Interviewer: The target is a Roadblock/LC7 domain-containing protein from a Gemmatimonadales bacterium.

Target sequence: MSPTNAVLERVTRVPGVRGSLLISGTDGLVVAERLMDGIDGRAIAALAANLIQRLVRATAGAGMRIPTFVHLRGNTGSVLAAPGRNDLVLVALAGVDANLGLARVEMLDAVGRLA

Starting nanobody sequence: QVQLVESGGGSVQAGGSLRLSCAASGNYLDDYIIGWFRQAPGKEREGVAALKWDGGSTYYADSVKGRFTVSLDNAKNTVYLQMNSLKPEDTALYYCAALPSLFAGRSLPADAYDYWGQGTQVTVSA

Here is the predicted structure of the unmutated complex.
């Protein structure tokens, strides 16, 4: 099992996490994914990359640290993103009842291991 | 917000060496890539070298590999470009630039960089 697939499997096992992706932060391309059929990984990757790039520029422009974890909360669930090293961003899709605290811990640990 | 000031330019004969300095100021400089660019008269600005401030990766253009070295002095918040075996075609206005980024050691176009110094002239005579 590849290290990227092992990371995605661990994150997806968090209760309420419905899937995960590893993407390129620069161009929004999917590097690896563990998603249910019918979920458009390319659309999610493009969204996450665009959001992360904008947040990086905005926080730096304000004289702040660039973000290490991002949580988009919606009515039907959440999109979680953890920027890693080497242009990689780990993304998870979480349902409304997901264990978000554990998801964050596992995602931050995972990006540290992929360095 | 990052401010960048280049220094160390000058005139040198072919085969000689120069060291350029890029003094940086701002918060959280280790979140940045610092790139060196150059622009000769009538030509487009081109990337020469880059480093990620956290020390993990570097990039060099093919035309300068083996001759130029980029390095960092964290204590002085200064990035250096050591230029050895200089050639007349290295004559240009040299700039340092900064980009807040997660990227590692890759060539990025000049228009990706947000912060720029005013430049320092390097002239290499035959």
């Amino acid at each position: 099992m590849s290290p990227t697939n092992a990371v995605l499997e661990r994150v997806t096992r968090v209760p309420g996490v419905r899937g995960s992706l590893l993407i390129s932060g620069t161009d929004g391309l999917v590097v690896a994914e563990r998603l249910m059929d019918g979920i458009d990984g390319r659309a999610i990757a493009a969204l996450a990359a665009n959001l992360i790039q904008r947040l990086v520029r905005a926080t730096a422009g304000a004289g702040m640290r660039i973000p290490t974890f991002v949580h988009l909360r919606g009515n039907t669930g959440s999109v979680l993103a953890a920027p890693g090293r080497n242009d990689l961003v780990l993304v998870a899709l979480a349902g409304v009842d997901a264990n978000l605290g554990l998801a964050r811990v596992e995602m931050l640990d995972a990006v540290g291991r992929l360095a | 917000q990052v401010q960048l000031v280049e220094s160390g330019g000058g005139s040198v004969q072919a085969g000689g060496s120069l060291r350029l300095s890029c003094a940086a100021s701002g918060n959280y400089l280790d979140d940045y890539i610092i790139g060196w660019f150059r622009q000769a008269p009538g030509k487009e600005r081109e990337g020469v070298a880059a480093l990620k401030w956290d020390g993990g990766s570097t990039y060099y253009a093919d035309s300068v590999k083996g001759r130029f070295t980029v390095s960092l002095d964290n204590a002085k918040n200064t990035v250096y470009l050591q230029m050895n075996s200089l050639k007349p075609e290295d004559t240009a206005l040299y700039y340092c630039a900064a980009l807040p980024s997660l990227f590692a050691g890759r060539s990025l176009p000049a228009d990706a960089y947000d912060y720029w110094g005013q430049g320092t002239q390097v002239t290499v005579s035959a």

Designer: Every structure, and every gain, loss or lack of change in binding, is computed rather than measured.

Interviewer: Numbering each chain sequentially, what do Y28W and D31K do in the binder's CDR1?

Designer: The modelled interaction gets much weaker. In the parent sequence, binder Tyr28 lies against target Gly63, Met64 and Arg65, while binder Asp31 forms a salt bridge with that arginine and a hydrogen bond to the target's Ile66 backbone. The mutant has no reliable placement. Lysine may repel the arginine, though the bulkier tryptophan could also contribute.

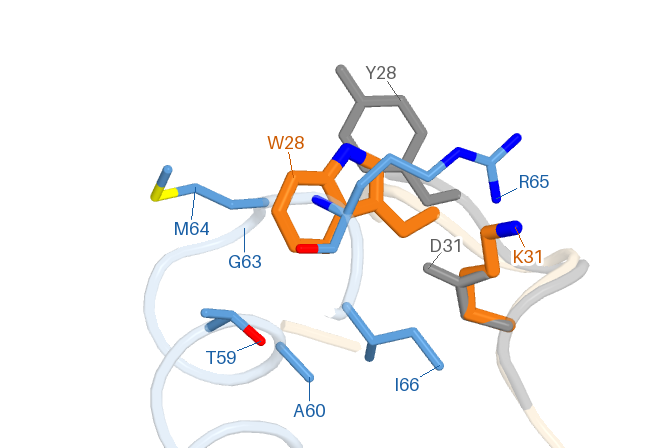
Y28W and D31K overlaid on the parent pose near target Met64, Arg65 and Ile66, with old side chains gray, new ones orange and target residues blue. The close-ups each come from a single predicted structure, whose polar contacts are dashed; the text goes by what most predictions agree on, which may be fewer bonds.

Interviewer: What about Y28T, with S101A and A104G in CDR3?

Designer: Computed binding goes down sharply, leaving no dependable pose. Binder Ser101 only grazes target Val56 and Ile66, as binder Ala104 does target Asn86. Losing the binder's Tyr28 ring is therefore a plausible cause, but it is not isolated.

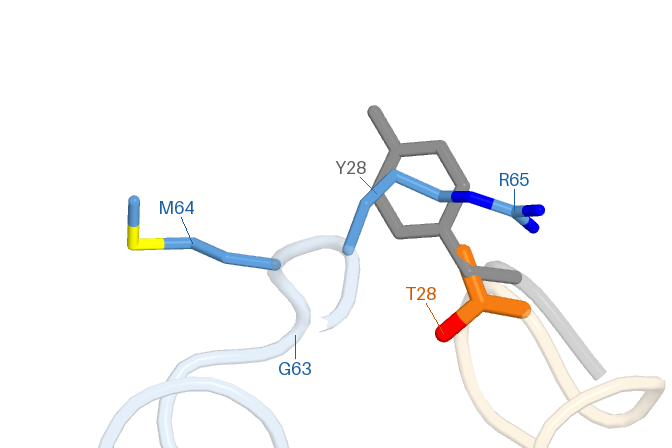
Y28T beside target Gly63, Met64 and Arg65.

Interviewer: And two leucines in CDR1, Y28L and Y32L?

Designer: This mutant is expected to be a much weaker binder, and its position is uncertain. Leucine is hydrophobic but lacks a flat ring, which may matter along target Gly63 to Arg65, or where binder Tyr32 brushes target Ala60.

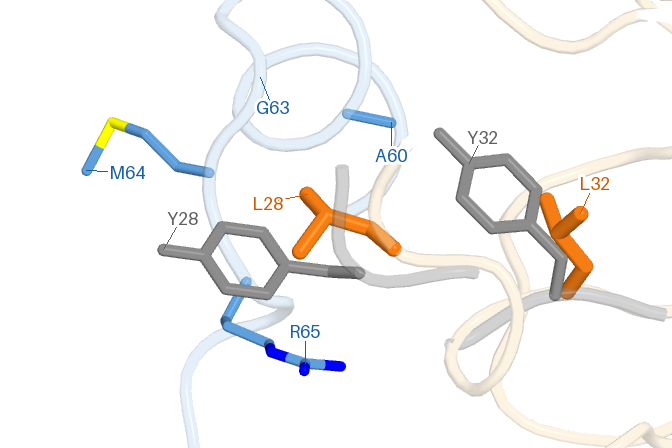
Y28L and Y32L near target Ala60, Met64 and Arg65.

Interviewer: How do Y32G and Y115G fare?

Designer: The modelled interface deteriorates badly, with no trustworthy pose. Both tyrosines only skim target Ala60, and binder Tyr115 in CDR3 also skims target Gly61, so contacts explain little. Two glycines might loosen the loops.

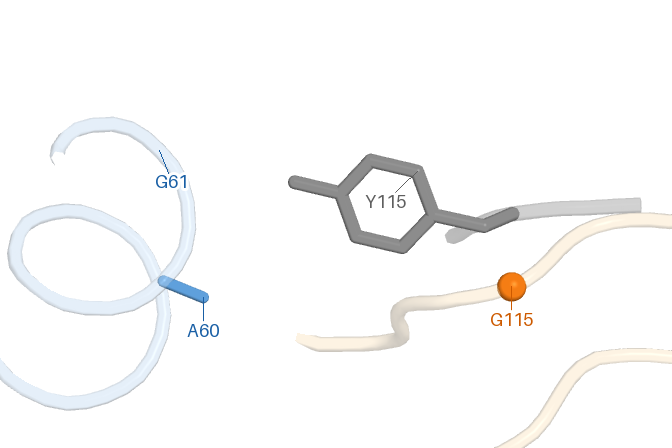
Y115G beside target Ala60 and Gly61.

Interviewer: What happens with D31T and Y32F?

Designer: Computed binding drops steeply, and the mutant cannot be placed reliably. Phenylalanine removes only a hydroxyl, whereas threonine removes a charge paired with target Arg65. I suspect the latter matters more.

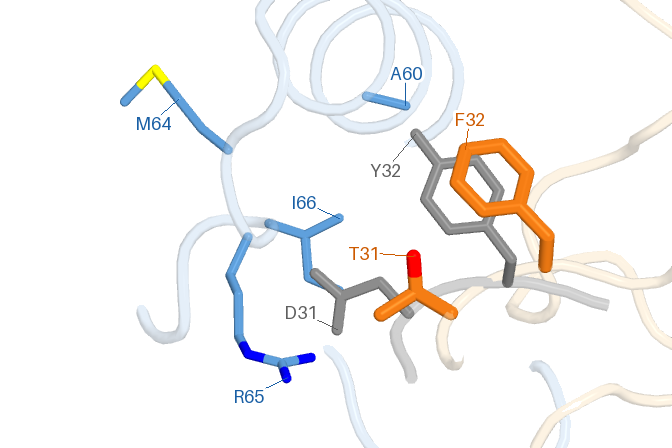
D31T and Y32F near target Ala60, Arg65 and Ile66.

Interviewer: And D31Y with A112D?

Designer: The modelled interaction again becomes far weaker, without a clear pose. Tyrosine cannot form the salt bridge to target Arg65. Binder Ala112 in CDR3 hydrogen-bonds to target Arg57 through its backbone, so the effect of its new side chain is harder to infer.

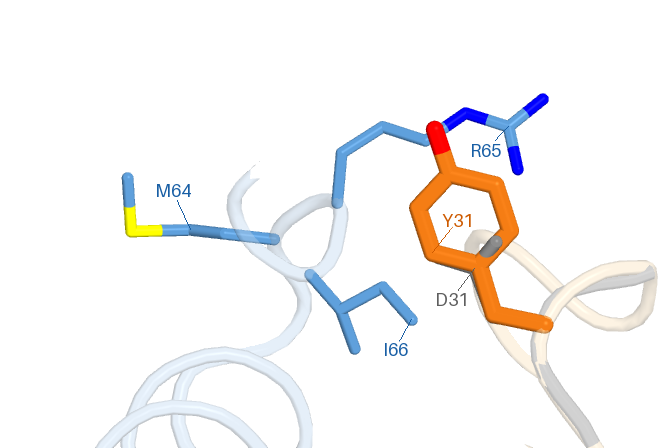
D31Y overlaid on the parent pose near target Met64, Arg65 and Ile66.

Interviewer: What do L102F and P109R do in CDR3?

Designer: The modelled interface improves. Binder Leu102 rests on target Ile66 and Pro83. Phenylalanine keeps Pro83 and a backbone hydrogen bond with target Asp87, and trades Ile66 for target Gly25, Ile52, Val56 and Val89. Binder Phe103 also gains target Val56 and Arg57.

The larger ring probably fills this mostly hydrophobic patch better. Binder position 109 makes no lasting contact before or after, though an indirect effect is possible. Both substitutions enter the parent sequence.

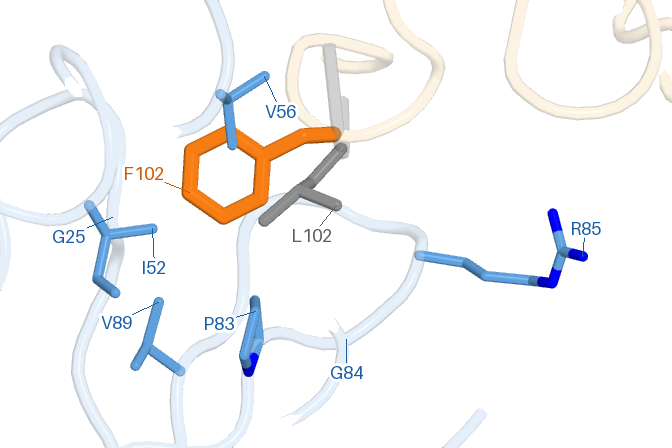
L102F among target Gly25, Ile52, Val56, Pro83 and Val89.

Interviewer: What about D30L, D31A and R106A?

Designer: Computed binding goes far down. Both binder aspartates lose their salt bridges to target Arg65, the alanine at CDR3 position 106 loses a hydrogen bond to the target's Thr26 backbone, and the pose shifts. These polar links may together hold the binder in register.

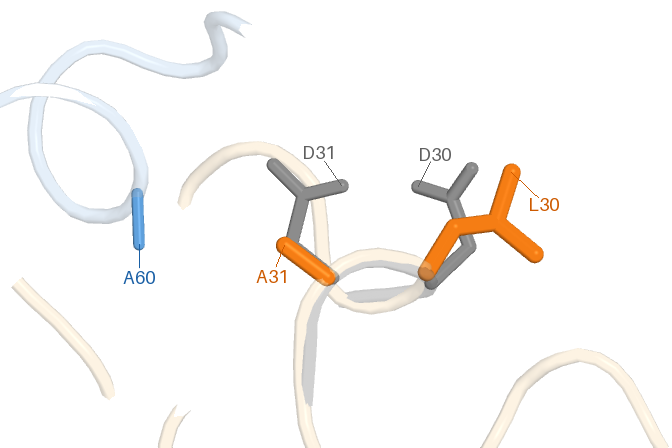
D31A and D30L with target Ala60, the old binder overlaid on the new pose.

Interviewer: And Y28T with F103D?

Designer: The mutant is expected to bind much more weakly, and has no settled pose. Binder Phe103 ordinarily lies across target Thr26, Gln53, Val56 and Arg57. A small charged aspartate probably covers that surface poorly, but the binder's Tyr28 ring is gone too.

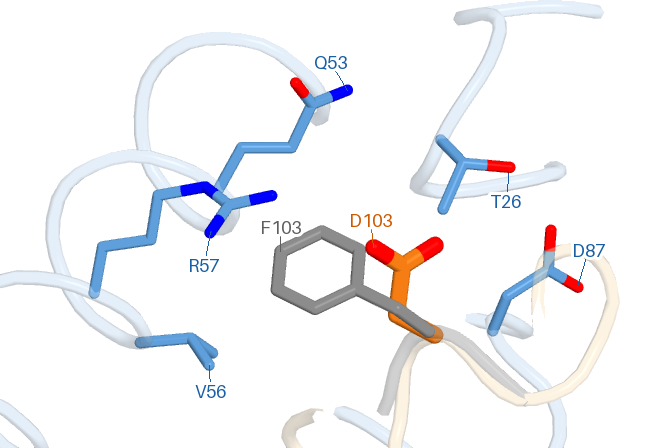
F103D overlaid on the parent pose near target Thr26, Gln53, Val56 and Arg57.

Interviewer: How about D54H, F103L and Y115S?

Designer: The modelled interaction weakens greatly, with no credible placement. Leucine may cover less of the target helix than binder Phe103 does, and serine may be too short for the hydrogen bond that binder Tyr115 now makes to the target's Gly61 backbone. Binder Asp54 in CDR2 has no persistent contact to lose.

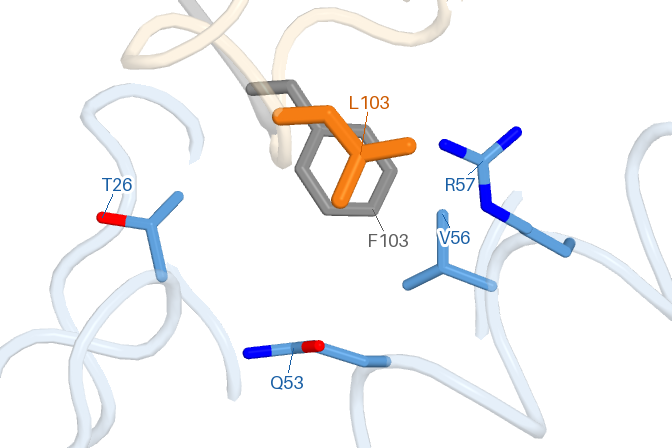
F103L beside target Thr26, Gln53, Val56 and Arg57.

Interviewer: What comes of Y28L and S101G?

Designer: Computed binding goes down. Leucine retains target Met64 and Arg65 but loses Gly63, while glycine gives up a light touch on target Ile66. Binder Asp31 also loses its packing and hydrogen bond there, which suggests that CDR1 sits less snugly.

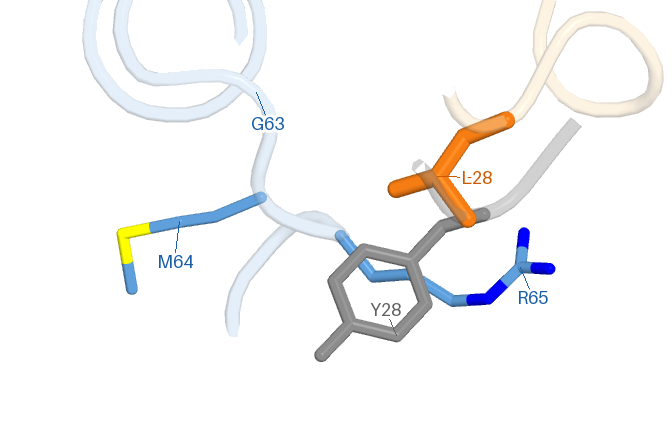
Y28L beside target Gly63, Met64 and Arg65.

Interviewer: And D31R with Y32W?

Designer: The modelled interface deteriorates. Tryptophan settles against target Ala60, but the new arginine puts positive charge near target Arg65, and the salt bridges from binder positions 30 and 31 both disappear. The electrostatic cost likely outweighs the added packing.

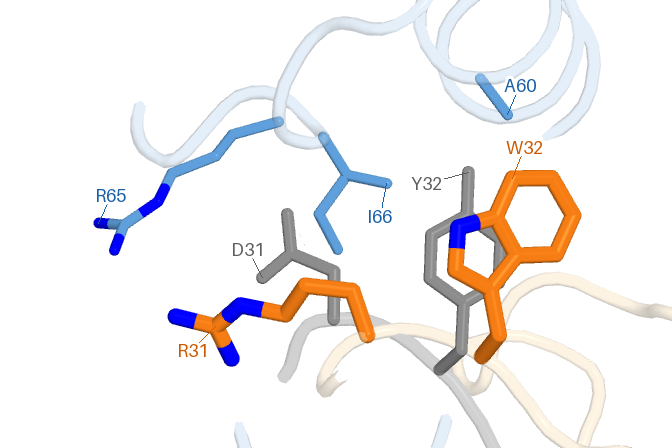
D31R and Y32W near target Ala60, Arg65 and Ile66.

Interviewer: What about D30S, I33V and A104T?

Designer: This mutant is expected to be a stronger binder, and it becomes the parent sequence. The contacts do not readily explain why. Serine gives up a salt bridge to target Arg65, and neither the valine nor the threonine holds a contact. Binder Asp31 keeps its salt bridge but loses its hydrogen bond to target Ile66, while binder Phe102 gains target Thr26.

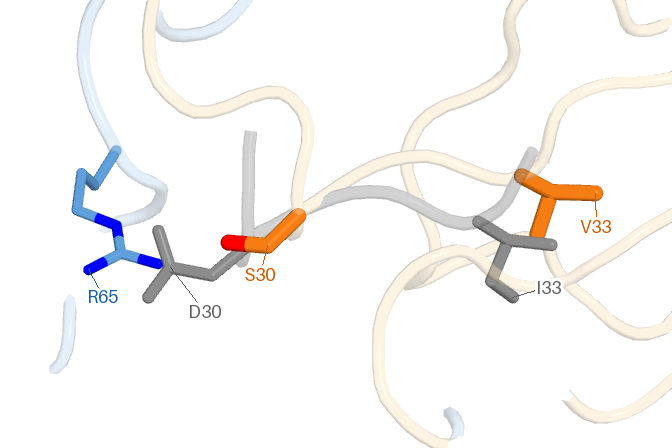
D30S and I33V with target Arg65.

Interviewer: How do D31E and F102V fare?

Designer: Computed binding falls a long way, and no reliable pose emerges. Valine is probably too small for the patch around target Ile52, Val56 and Val89. Glutamate preserves the charge, but its extra length could disturb the pairing with target Arg65.

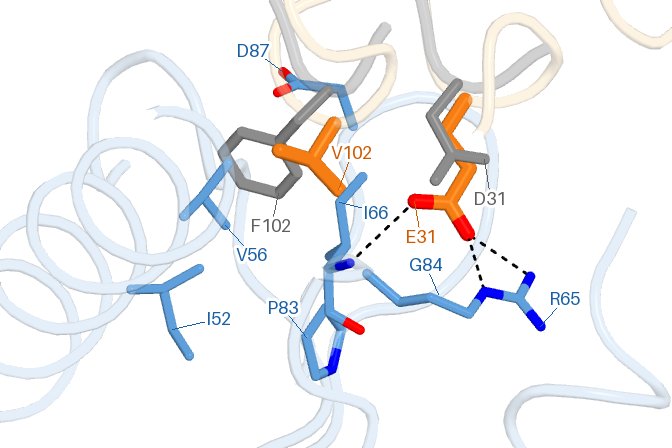
F102V and D31E near target Ile52, Val56, Arg65 and Ile66.

Interviewer: And S107A with Y115N, both in CDR3?

Designer: The modelled interaction gets stronger, and both join the parent sequence. Neither new residue makes a lasting contact, and the tyrosine's hydrogen bond to target Gly61 is lost. However, binder Tyr32 now rests on target Ala60 and binder Phe102 reaches target Ile66, so the benefit may be indirect.

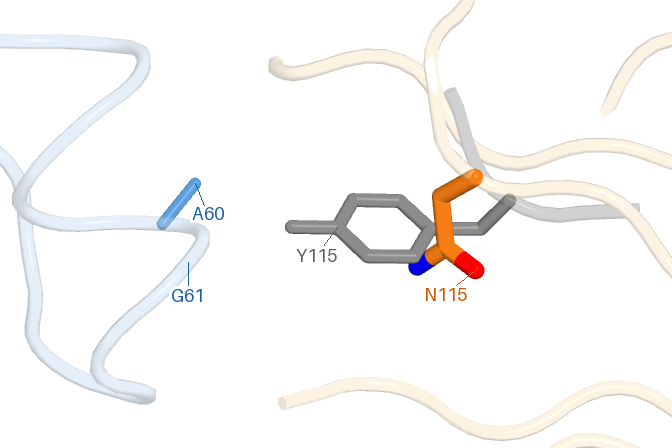
Y115N near target Ala60 and Gly61.

Interviewer: What do F102W, R106D and D114V do?

Designer: The modelled interface deteriorates severely. Tryptophan still occupies the hydrophobic patch and adds a hydrogen bond to the target's Gly84 backbone, while valine leans on target Arg57. Binder position 106 loses its hydrogen bond to target Thr26, and binder Tyr28 leaves target Met64. These mixed changes do not clearly explain so large a drop.

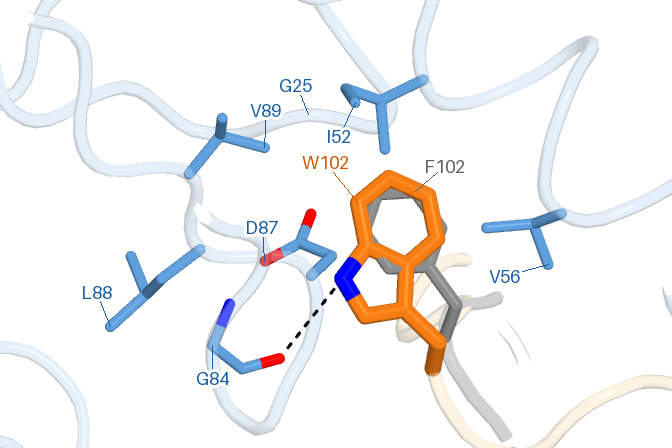
F102W among target Ile52, Val56, Gly84, Asp87 and Val89.

Interviewer: And Y32I, F103P and D114N?

Designer: Computed binding goes down heavily, leaving the pose unresolved. The binder loses one ring from target Ala60 and another from the surface around target Val56, and proline may distort CDR3. Binder Asp114 only brushes target Arg57 beforehand. The three effects cannot be separated.

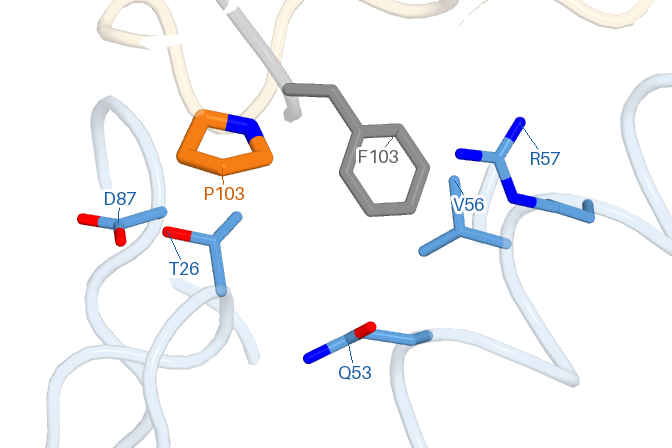
F103P overlaid on the parent pose near target Thr26, Gln53, Val56 and Arg57.

Interviewer: Which design comes out best overall?

Designer: The one carrying D30S, I33V, L102F, A104T, S107A, P109R and Y115N. It is expected to be a much stronger binder than the starting nanobody, and its interface is predicted with confidence.

Final sequence: QVQLVESGGGSVQAGGSLRLSCAASGNYLSDYVIGWFRQAPGKEREGVAALKWDGGSTYYADSVKGRFTVSLDNAKNTVYLQMNSLKPEDTALYYCAALPSFFTGRALRADAYDNWGQGTQVTVSA

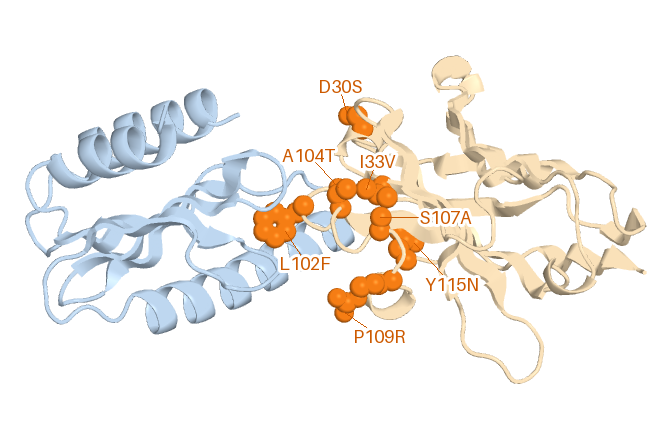
The final complex, with the target pale blue, the binder pale orange and side chains that differ from the start as orange spheres.

Interviewer: What does this target want from a binder?

Designer: The predictions favor phenylalanines at binder positions 102 and 103. The first covers the hydrophobic patch of target Ile52, Val56, Ile66 and Val89, and the second spans target Thr26 and the neighboring helix. Binder Pro100 adds packing, while binder Arg106 and the Ala112 backbone supply hydrogen bonds.

In CDR1, they favor Asp31 paired with target Arg65, flanked by tyrosines at binder positions 28 and 32 that rest on target Met64 and Ala60 respectively. An acid at binder position 30 and a ring at 115 appear dispensable.

They disfavor mutants that replace binder Asp31, whether or not the charge is kept, or that exchange the rings at binder positions 28, 32, 102 and 103 for the other shapes tried. Every mutant combines substitutions, so each preference for a single position remains an inference.